# Nanobody variants against an HTH iclR-type domain-containing protein

The target was an HTH iclR-type domain-containing protein from Alphaproteobacteria.

Target sequence: MRDILRSVLLSTARSGRTLTYAELAKQLALQPPHTIHRAGLLLEDLMRDQEAKAEPQLASFVVSRARAGLPTPGFFMLMRELGLYDGPDMGTEARELVEDERARCAQWI

Starting nanobody, numbered sequentially along the chain: EVQLVESGGGLVQPGGSLTLSCAASGFTVSIYSMAWYRQAPGKKRELVAGISSKGRTNYMDSVKGRFTISRDNAKNSVYLQMNSLRAEDTAVYYCARLRYDLFSGKLTVDSWGQGTLVTVSS

Structure prediction before any mutation:
């Protein structure tokens, strides 16, 4: 599952697009029940693994429909825990963090 | 495989102290949030103390000032120093690895230890 998650997000990053959690769960072929919850757990594991390896965060491409193209508050909470960000989960600072991280991913791949 | 092995429980008199240890294997504790939970007979398991990957700690109100959670990354271990123990601290204590559900933002436990019994009795 971890290799599939990386592959999906690398493909997403190369296309310059984003994915919702529902779209991610479908591309991971997660079987009911709780597919969105399980996608969120897999994404957390990836974020911790990437931080440990000093890689840019592919999770920045996974967004919430309700947040105008931003990741969920949970993404920012974990970024703060990992020491990668110390700002709010919305507004100009949050948008800049996400855009910068997506750019780092694009240069890294 | 992820394993958490607790030790250090035992019988102690009120006012006494114990140090609980949690040896982790199958993952690196330094990049996860870790916690101690406890469960008294007939009661729900409750969070006692937590420590984030960057060392920030939190405690339930009834143990603040008496208990200290800490981590030794070189030993891949988490500790709970328990001082000024009271009868109500009697419980099985569990080490736990925490994770976030990034969609909901909820903190959950994904791995539990087997537990170590602490009995506070005169």
């Amino acid at each position: 599952m971890r290799d599939i998650l990386r592959s999906v997000l690398l493909s997403t990053a190369r296309s310059g697009r984003t994915l919702t959690y529902a779209e991610l769960a479908k591309q991971l072929a997660l079987q009911p029940p709780h597919t969105i919850h399980r996608a969120g757990l897999l994404l957390e594991d990836l974020m911790r693994d990437q931080e440990a390896k000093a890689e840019p965060q592919l999770a920045s491409f996974v967004v919430s429909r309700a947040r105008a193209g931003l990741p969920t508050p949970g993404f920012f909470m974990l970024m703060r825990e990992l020491g990668l960000y110390d700002g709010p989960d919305m507004g100009t600072e949050a948008r800049e963090l996400v855009e910068d991280e997506r750019a780092r991913c694009a240069q890294w791949i | 495989e992820v394993q958490l092995v607790e030790s250090g429980g035992g019988l102690v008199q009120p006012g006494g102290s114990l140090t609980l240890s949690c040896a982790a294997s199958g993952f690196t504790v330094s990049i996860y949030s870790m916690a101690w939970y406890r469960q008294a007979p007939g009661k729900k398991r409750e969070l006692v103390a937590g420590i984030s990957s960057k060392g920030r700690t939190n405690y339930m109100d009834s143990v603040k000032g008496r208990f200290t959670i800490s981590r030794d990354n070189a030993k891949n271990s988490v500790y709970l120093q328990m001082n000024s123990l009271r009868a109500e601290d009697t419980a099985v204590y569990y080490c736990a690895r925490l994770r976030y559900d990034l969609f909901s933002g909820k903190l959950t436990v994904d791995s539990w230890g087997q537990g170590t019994l602490v009995t506070v009795s005169s």

All structures and binding effects described here were predicted by computation, and none was measured.

## S33Y + S53K

The predicted consequence of S33Y + S53K was a loss of binding. In the starting baseline, S33 in CDR1 and S53 in CDR2 both hydrogen-bonded to E81 on a target helix. The variant could not be placed reliably, perhaps because larger side chains crowded that glutamate, and it was dropped.

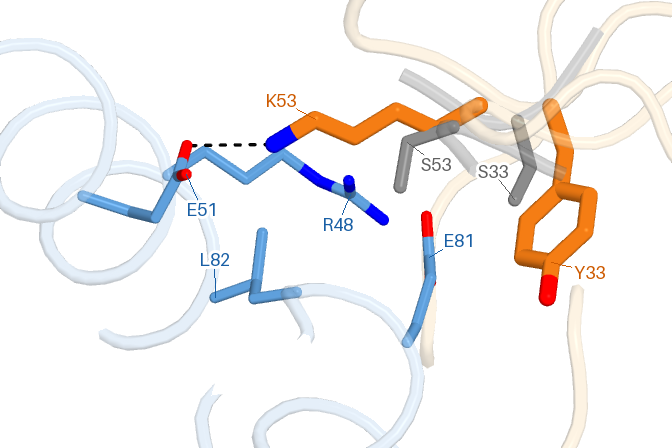
S33Y and S53K near target R48, E51, E81 and L82, with old side chains gray, new ones orange and target residues blue. The close-ups each come from a single predicted structure, whose polar contacts are dashed; some don't hold up in repeat predictions, and the text doesn't count them.

## D101A + L102I + L107P

The CDR3 replacements D101A + L102I + L107P compromised predicted affinity and were discarded. D101 had hydrogen-bonded to target H37, L102 had rested against target L43, E44, G74 and L78, and L107 had no lasting contact. With no dependable model of the new complex, the loss could not be traced to one replacement.

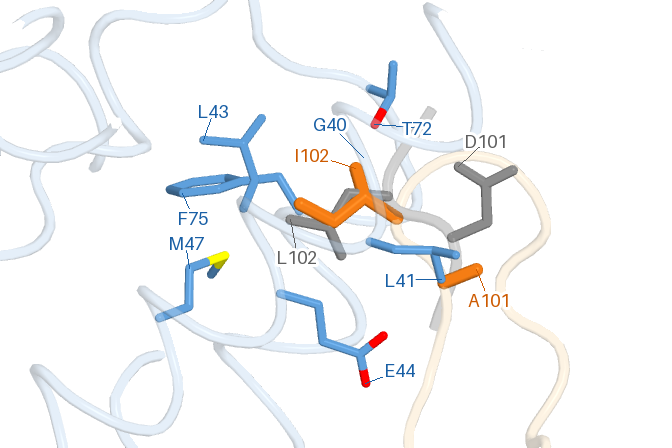
D101A and L102I with target G40, L41, L43, E44 and T72.

## S33T + S52Y + R99E

With S33T + S52Y + R99E, the binder was expected to bind less avidly, so the baseline stood. S33 had bonded to target E81, which S52 only grazed, while R99 in CDR3 had formed salt bridges with target E44 and D45. A glutamate facing those acids would plausibly be repelled, although the variant's binding mode was uncertain.

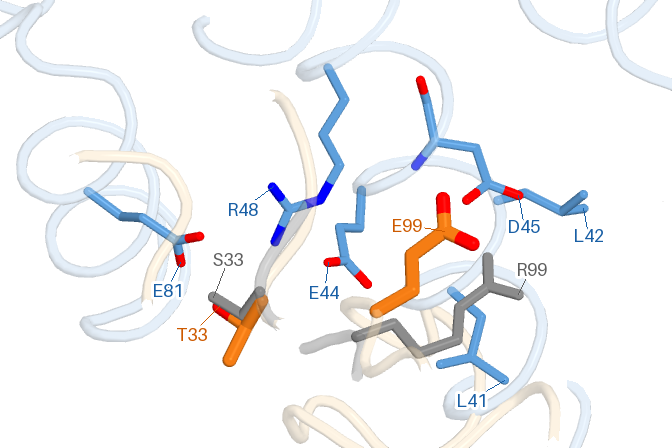
R99E and S33T laid onto the baseline's pose, near target L41, E44, D45 and E81.

## R99N

R99N underperformed the baseline in the predictions and was set aside. Besides its salt bridges, the arginine had lain against target L41 and hydrogen-bonded to its backbone. No clear placement emerged, but a short, neutral asparagine probably supplied neither the charge pairing nor the packing surface.

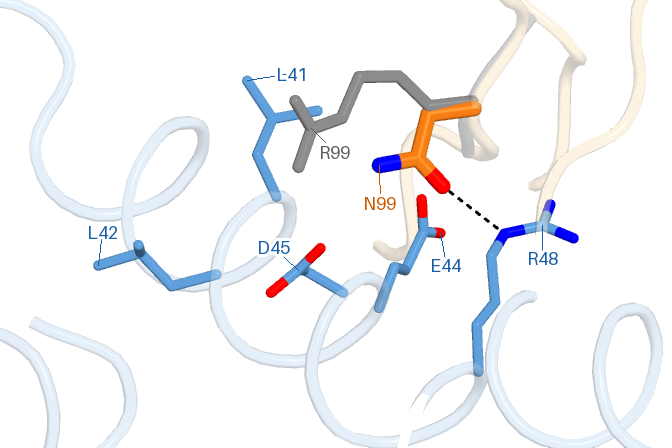
R99N beside target L41, E44, D45 and R48.

## Y32W

The computed verdict on Y32W was essentially unchanged binding. Either ring at this CDR1 position leaned on target R48. Elsewhere, binder K54 lost its salt bridge to target E51, and binder R99 and Y100 lost hydrogen bonds to target L41 and E81, respectively. The contacts did not explain why this cost so little. Y32 stayed.

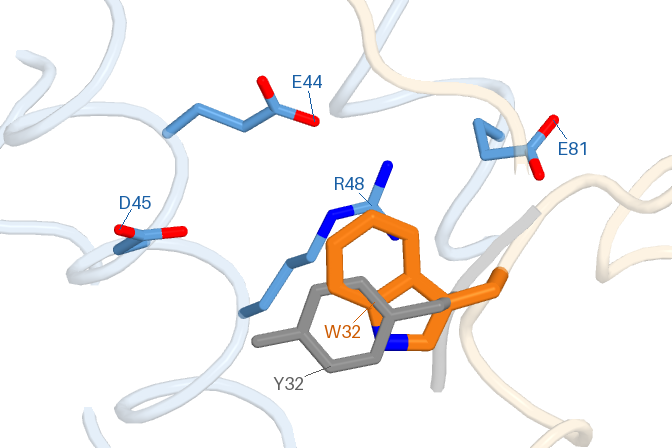
Y32W with target E44, D45, R48 and E81.

## S52F

The S52F variant was a keeper, predicted to bind far better. Where serine had only brushed target E81, the phenylalanine ring lay against it, probably covering the nonpolar stem of a glutamate already held by hydrogen bonds. The gain came even though binder D101 lost its hydrogen bond to target H37.

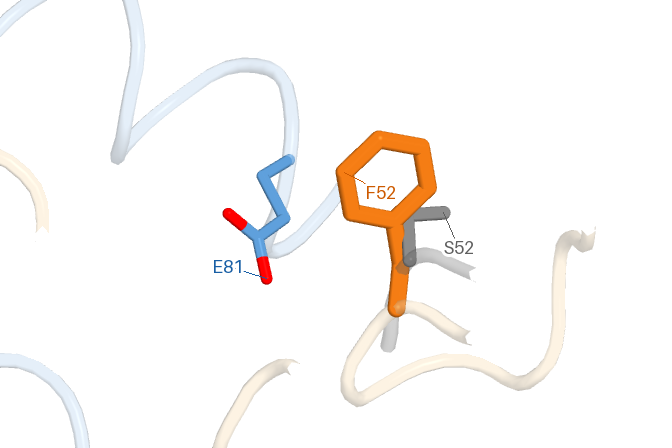
S52F next to target E81.

## Y32E

For Y32E, the modelled consequence was a large loss, and tyrosine was retained. In the new baseline, Y32 both leaned on target R48 and hydrogen-bonded to target D45. The variant had no trustworthy placement. Since tryptophan had been tolerated, the likely problems were the missing ring and a negative charge near D45.

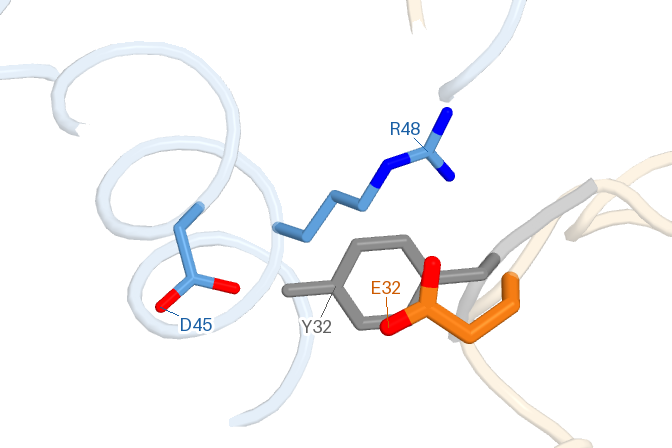
Y32E beside target D45 and R48.

## L102P + G105D

L102P + G105D severely compromised predicted affinity and was rejected. Besides its side-chain packing, L102 had made a backbone hydrogen bond to target T72, while G105 had skimmed target G74 and M77. Proline lacks an amide hydrogen and aspartate needs more room than glycine, so either could have disturbed CDR3, but no reliable complex was obtained.

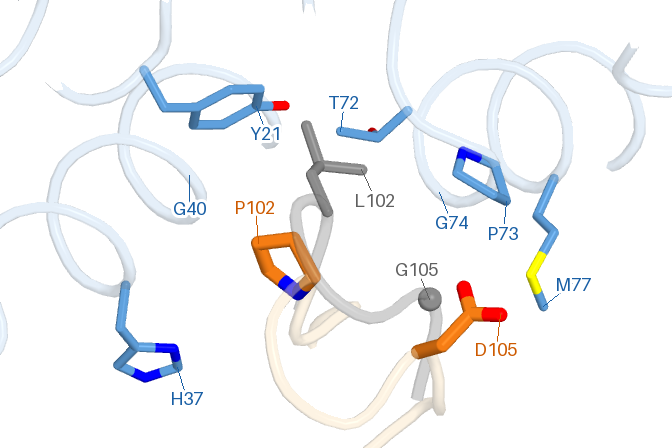
L102P and G105D laid onto the baseline's pose, near target Y21, T72, G74 and M77.

## R99F + S104G + D110A

With R99F + S104G + D110A, the binder was expected to bind more avidly, and it became the baseline. Position 99 exchanged its salt bridges for packing against target H37 and L41. G104, like the serine before it, made no lasting contact, and A110 just reached target L41.

Binder R97 now paired with target D45, perhaps freed by the removal of D110, so one salt bridge to this acidic patch remained. Binder Y100 gained contact with target G74, and L102 shifted from target L43, E44 and G74 toward Y21. No single replacement could be given the credit.

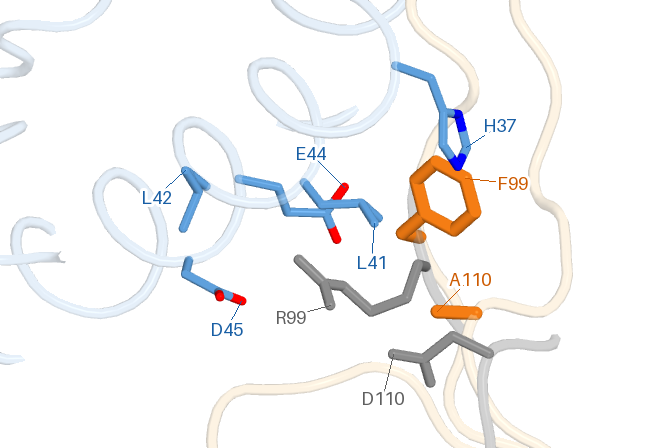
R99F and D110A with target H37, L41, E44 and D45.

## S53N + F103M

The computed verdict on S53N + F103M was greatly reduced binding, and neither was kept. S53 had held target E81 through both backbone and side chain, and F103 in CDR3 had rested on target T72. The variant could not be positioned with confidence, leaving open which change mattered more.

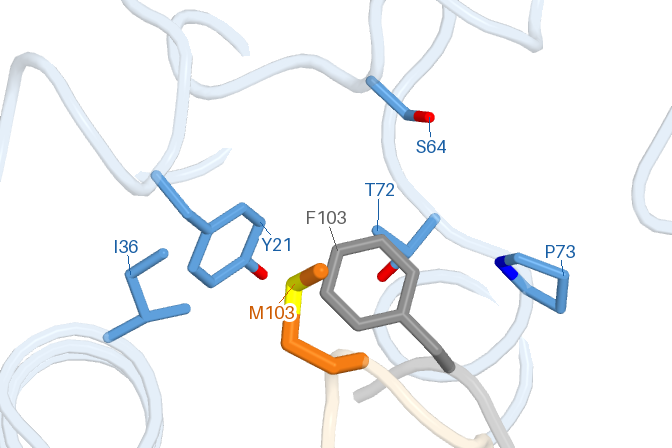
F103M among target Y21, I36, S64, T72 and P73.

## S33T + T108E

S33T + T108E outperformed the baseline in the predictions and replaced it. T33 preserved the hydrogen bond to target E81 while adding a methyl group. In CDR3, E108 lightly touched target H37, where threonine had made no regular contact. These small differences did not clearly explain the gain.

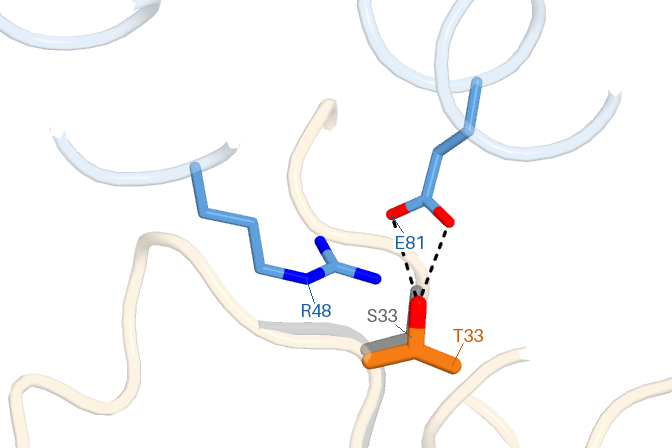
S33T near target R48 and E81.

## S53K

The S53K variant was dropped, with far worse predicted binding. Lysine might seem a natural partner for target E81, but it replaced a serine already hydrogen-bonded there, and no convincing complex resulted. The site probably needed a small hydroxyl side chain, consistent with both earlier variants that lengthened it.

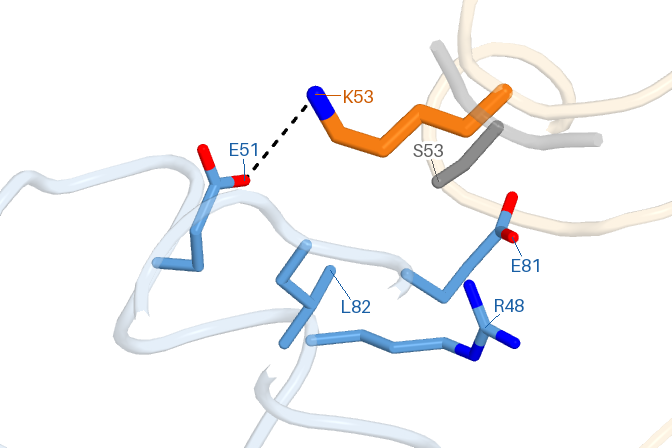
S53K with target R48, E51, E81 and L82.

## T33N + Y100L + A110R

The predicted effect of T33N + Y100L + A110R on complex formation was a loss, so the baseline held. N33 still bonded to target E81. L100 kept target M77 and L78 but lacked the tyrosine's contacts with G74 and E81, and binder F52 and S53 each lost a contact with E81 too.

R110 lay on target L41 and formed salt bridges with E44 and D45, while binder R97 lost its own. The new charge pairs apparently did not make up for the looser hold on target E81.

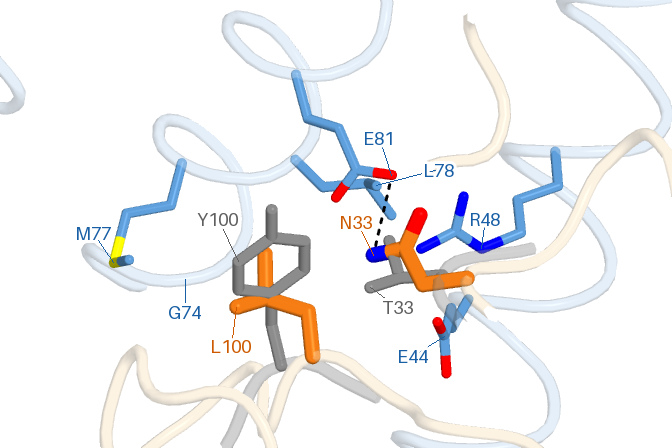
Y100L and T33N with target E44, G74, M77, L78 and E81.

## F52Y + F99R

F52Y + F99R sharply lowered computed affinity and was not adopted. Y52 still lay against target E81, and R99 recovered its salt bridges to target E44 and D45. Despite some added packing nearby, binder R97 lost target D45, and binder Y100 and L102 lost contacts with target G74. Arginine may have competed with R97 and shifted the loop, although the new hydroxyl at 52 could also have contributed.

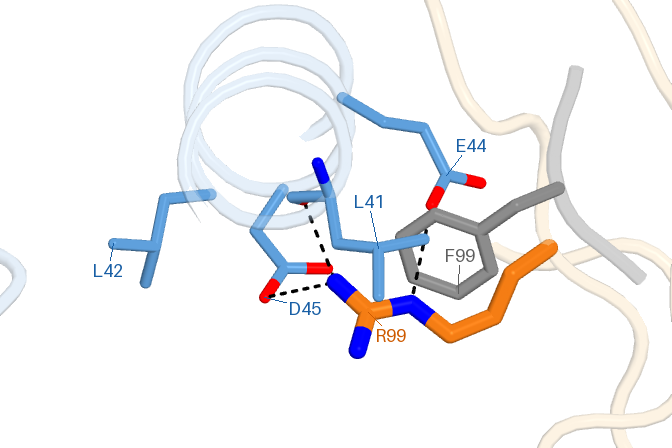
F99R beside target L41, L42, E44 and D45.

## F99I + G105D

With F99I + G105D, the binder was expected to bind much less avidly, and the baseline stayed. F99 had by now covered target L41, E44 and D45, whereas isoleucine reached only the first two. D105 grazed only target M77, where glycine had also skimmed P73 and G74. Binder R97 again lost its salt bridge and Y100 its contact with target G74, suggesting that one or both replacements had unsettled CDR3.

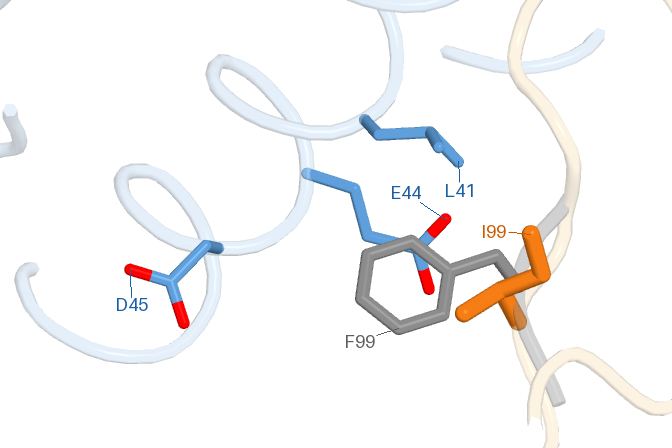
F99I with target L41, E44 and D45.

## D101S

D101S outperformed the baseline in predicted binding and was carried forward. Both residues made only glancing contact with target G74, but binder F103 gained packing against target S64. The benefit may have been indirect, from a better-seated loop or less negative charge near an acidic surface.

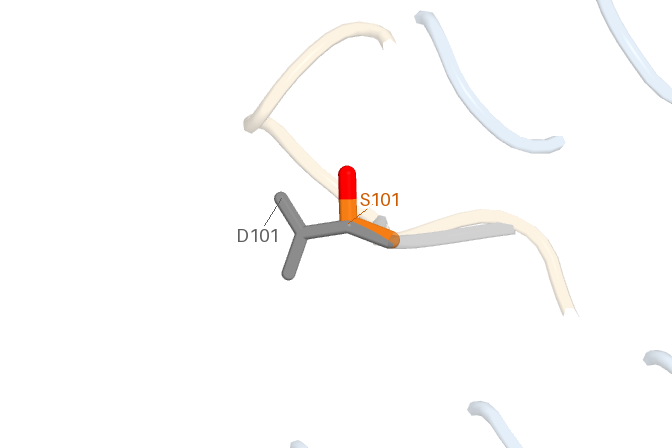
D101S, with no target residue close enough to be drawn.

## L102S

The modelled verdict on L102S was greatly reduced binding, so leucine remained. It had nestled among target Y21, I36, G40 and T72. Serine kept only the contacts with T72, losing the backbone bond to target G74 as well, and binder F103 left target S64. A small polar side chain probably left this largely nonpolar pocket underfilled.

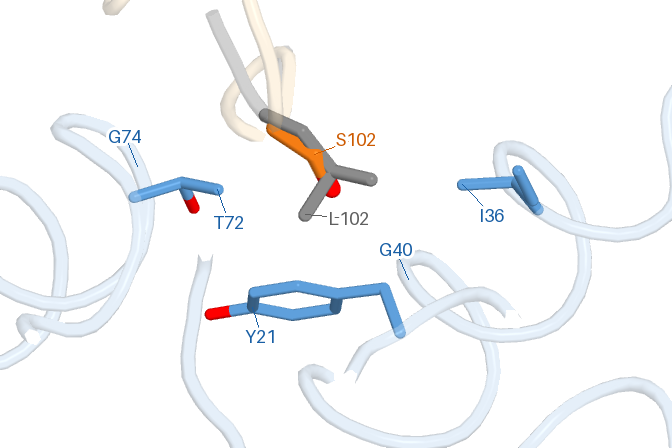
L102S among target Y21, I36, G40, T72 and G74.

## F99I + Y100F + L102W

The F99I + Y100F + L102W variant was discarded, as it was predicted to bind far worse. It removed the ring lying on target H37 and L41 and the hydroxyl bonded to target E81, and put a much bulkier residue at 102. Any of these could have hurt, and the complex was too uncertain to distinguish them.

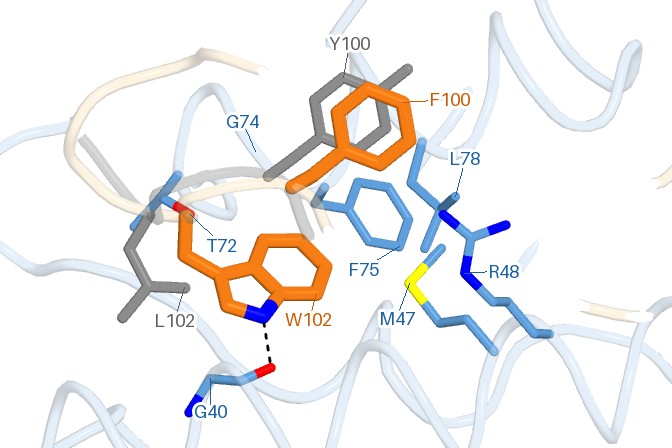
L102W and Y100F near target G40, M47, T72, G74, F75 and L78.

## Y100F + S101N

The computed consequence of Y100F + S101N was a large loss, leaving the baseline in place. F100 kept the backbone bond to target E44 and most of the packing, but lost target G74 and the hydrogen bond to E81. Binder T33 also lost its bond to E81, and L102 slid from target I36 and T72 toward L43 and G74. N101 only brushed the target, so the missing hydroxyl was a plausible cause, though it was not tested alone.

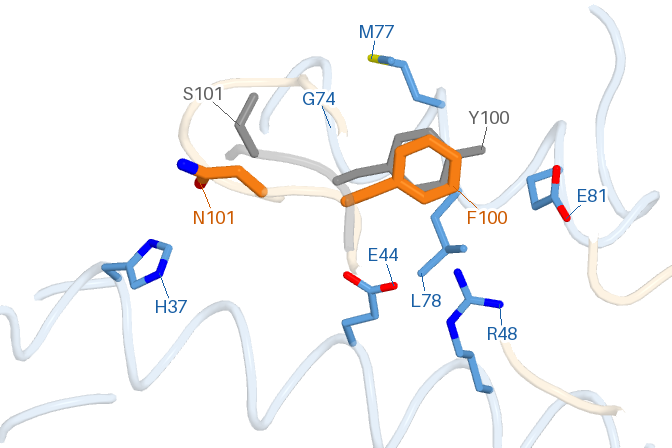
Y100F and S101N with target H37, E44, G74, M77, L78 and E81.

## S33T + S52F + R99F + D101S + S104G + T108E + D110A

The best design was the baseline established by D101S. It carried these seven replacements, had a confidently modelled interface and was predicted to bind far better than the start.

Final sequence: EVQLVESGGGLVQPGGSLTLSCAASGFTVSIYTMAWYRQAPGKKRELVAGIFSKGRTNYMDSVKGRFTISRDNAKNSVYLQMNSLRAEDTAVYYCARLFYSLFGGKLEVASWGQGTLVTVSS

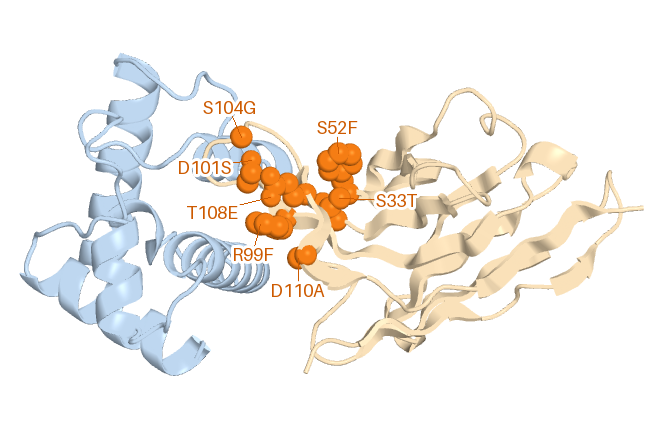
The whole final complex, with the target pale blue, the binder pale orange and side chains that differ from the start as orange spheres.

## What this target wants from a binder

The predictions favored surrounding target E81 with small hydroxyl side chains at binder 33 and 53, phenylalanine at 52 and tyrosine at 100, whose ring also covered target M77 and L78. Nearby, they favored an aromatic residue at 32 against target R48. Binder I31 also held R48, and K54 paired with target E51, though neither position was varied.

In CDR3, the preferred combination put phenylalanine at 99 against target H37 and L41, with binder R97 supplying the salt bridge to target D45. Leucine at 102 filled the pocket by target Y21 and I36, F103 rested on target S64 and T72, and serine was preferred to aspartate at 101.

Single replacements argued against glutamate at 32, lysine at 53, asparagine at 99 and serine at 102. Combined ones suggested, less directly, keeping Y100 and G105 and avoiding proline or tryptophan at 102. Overall, the predictions favored close packing and intact hydrogen bonds to target E81 over extra positive charges facing the target's acids.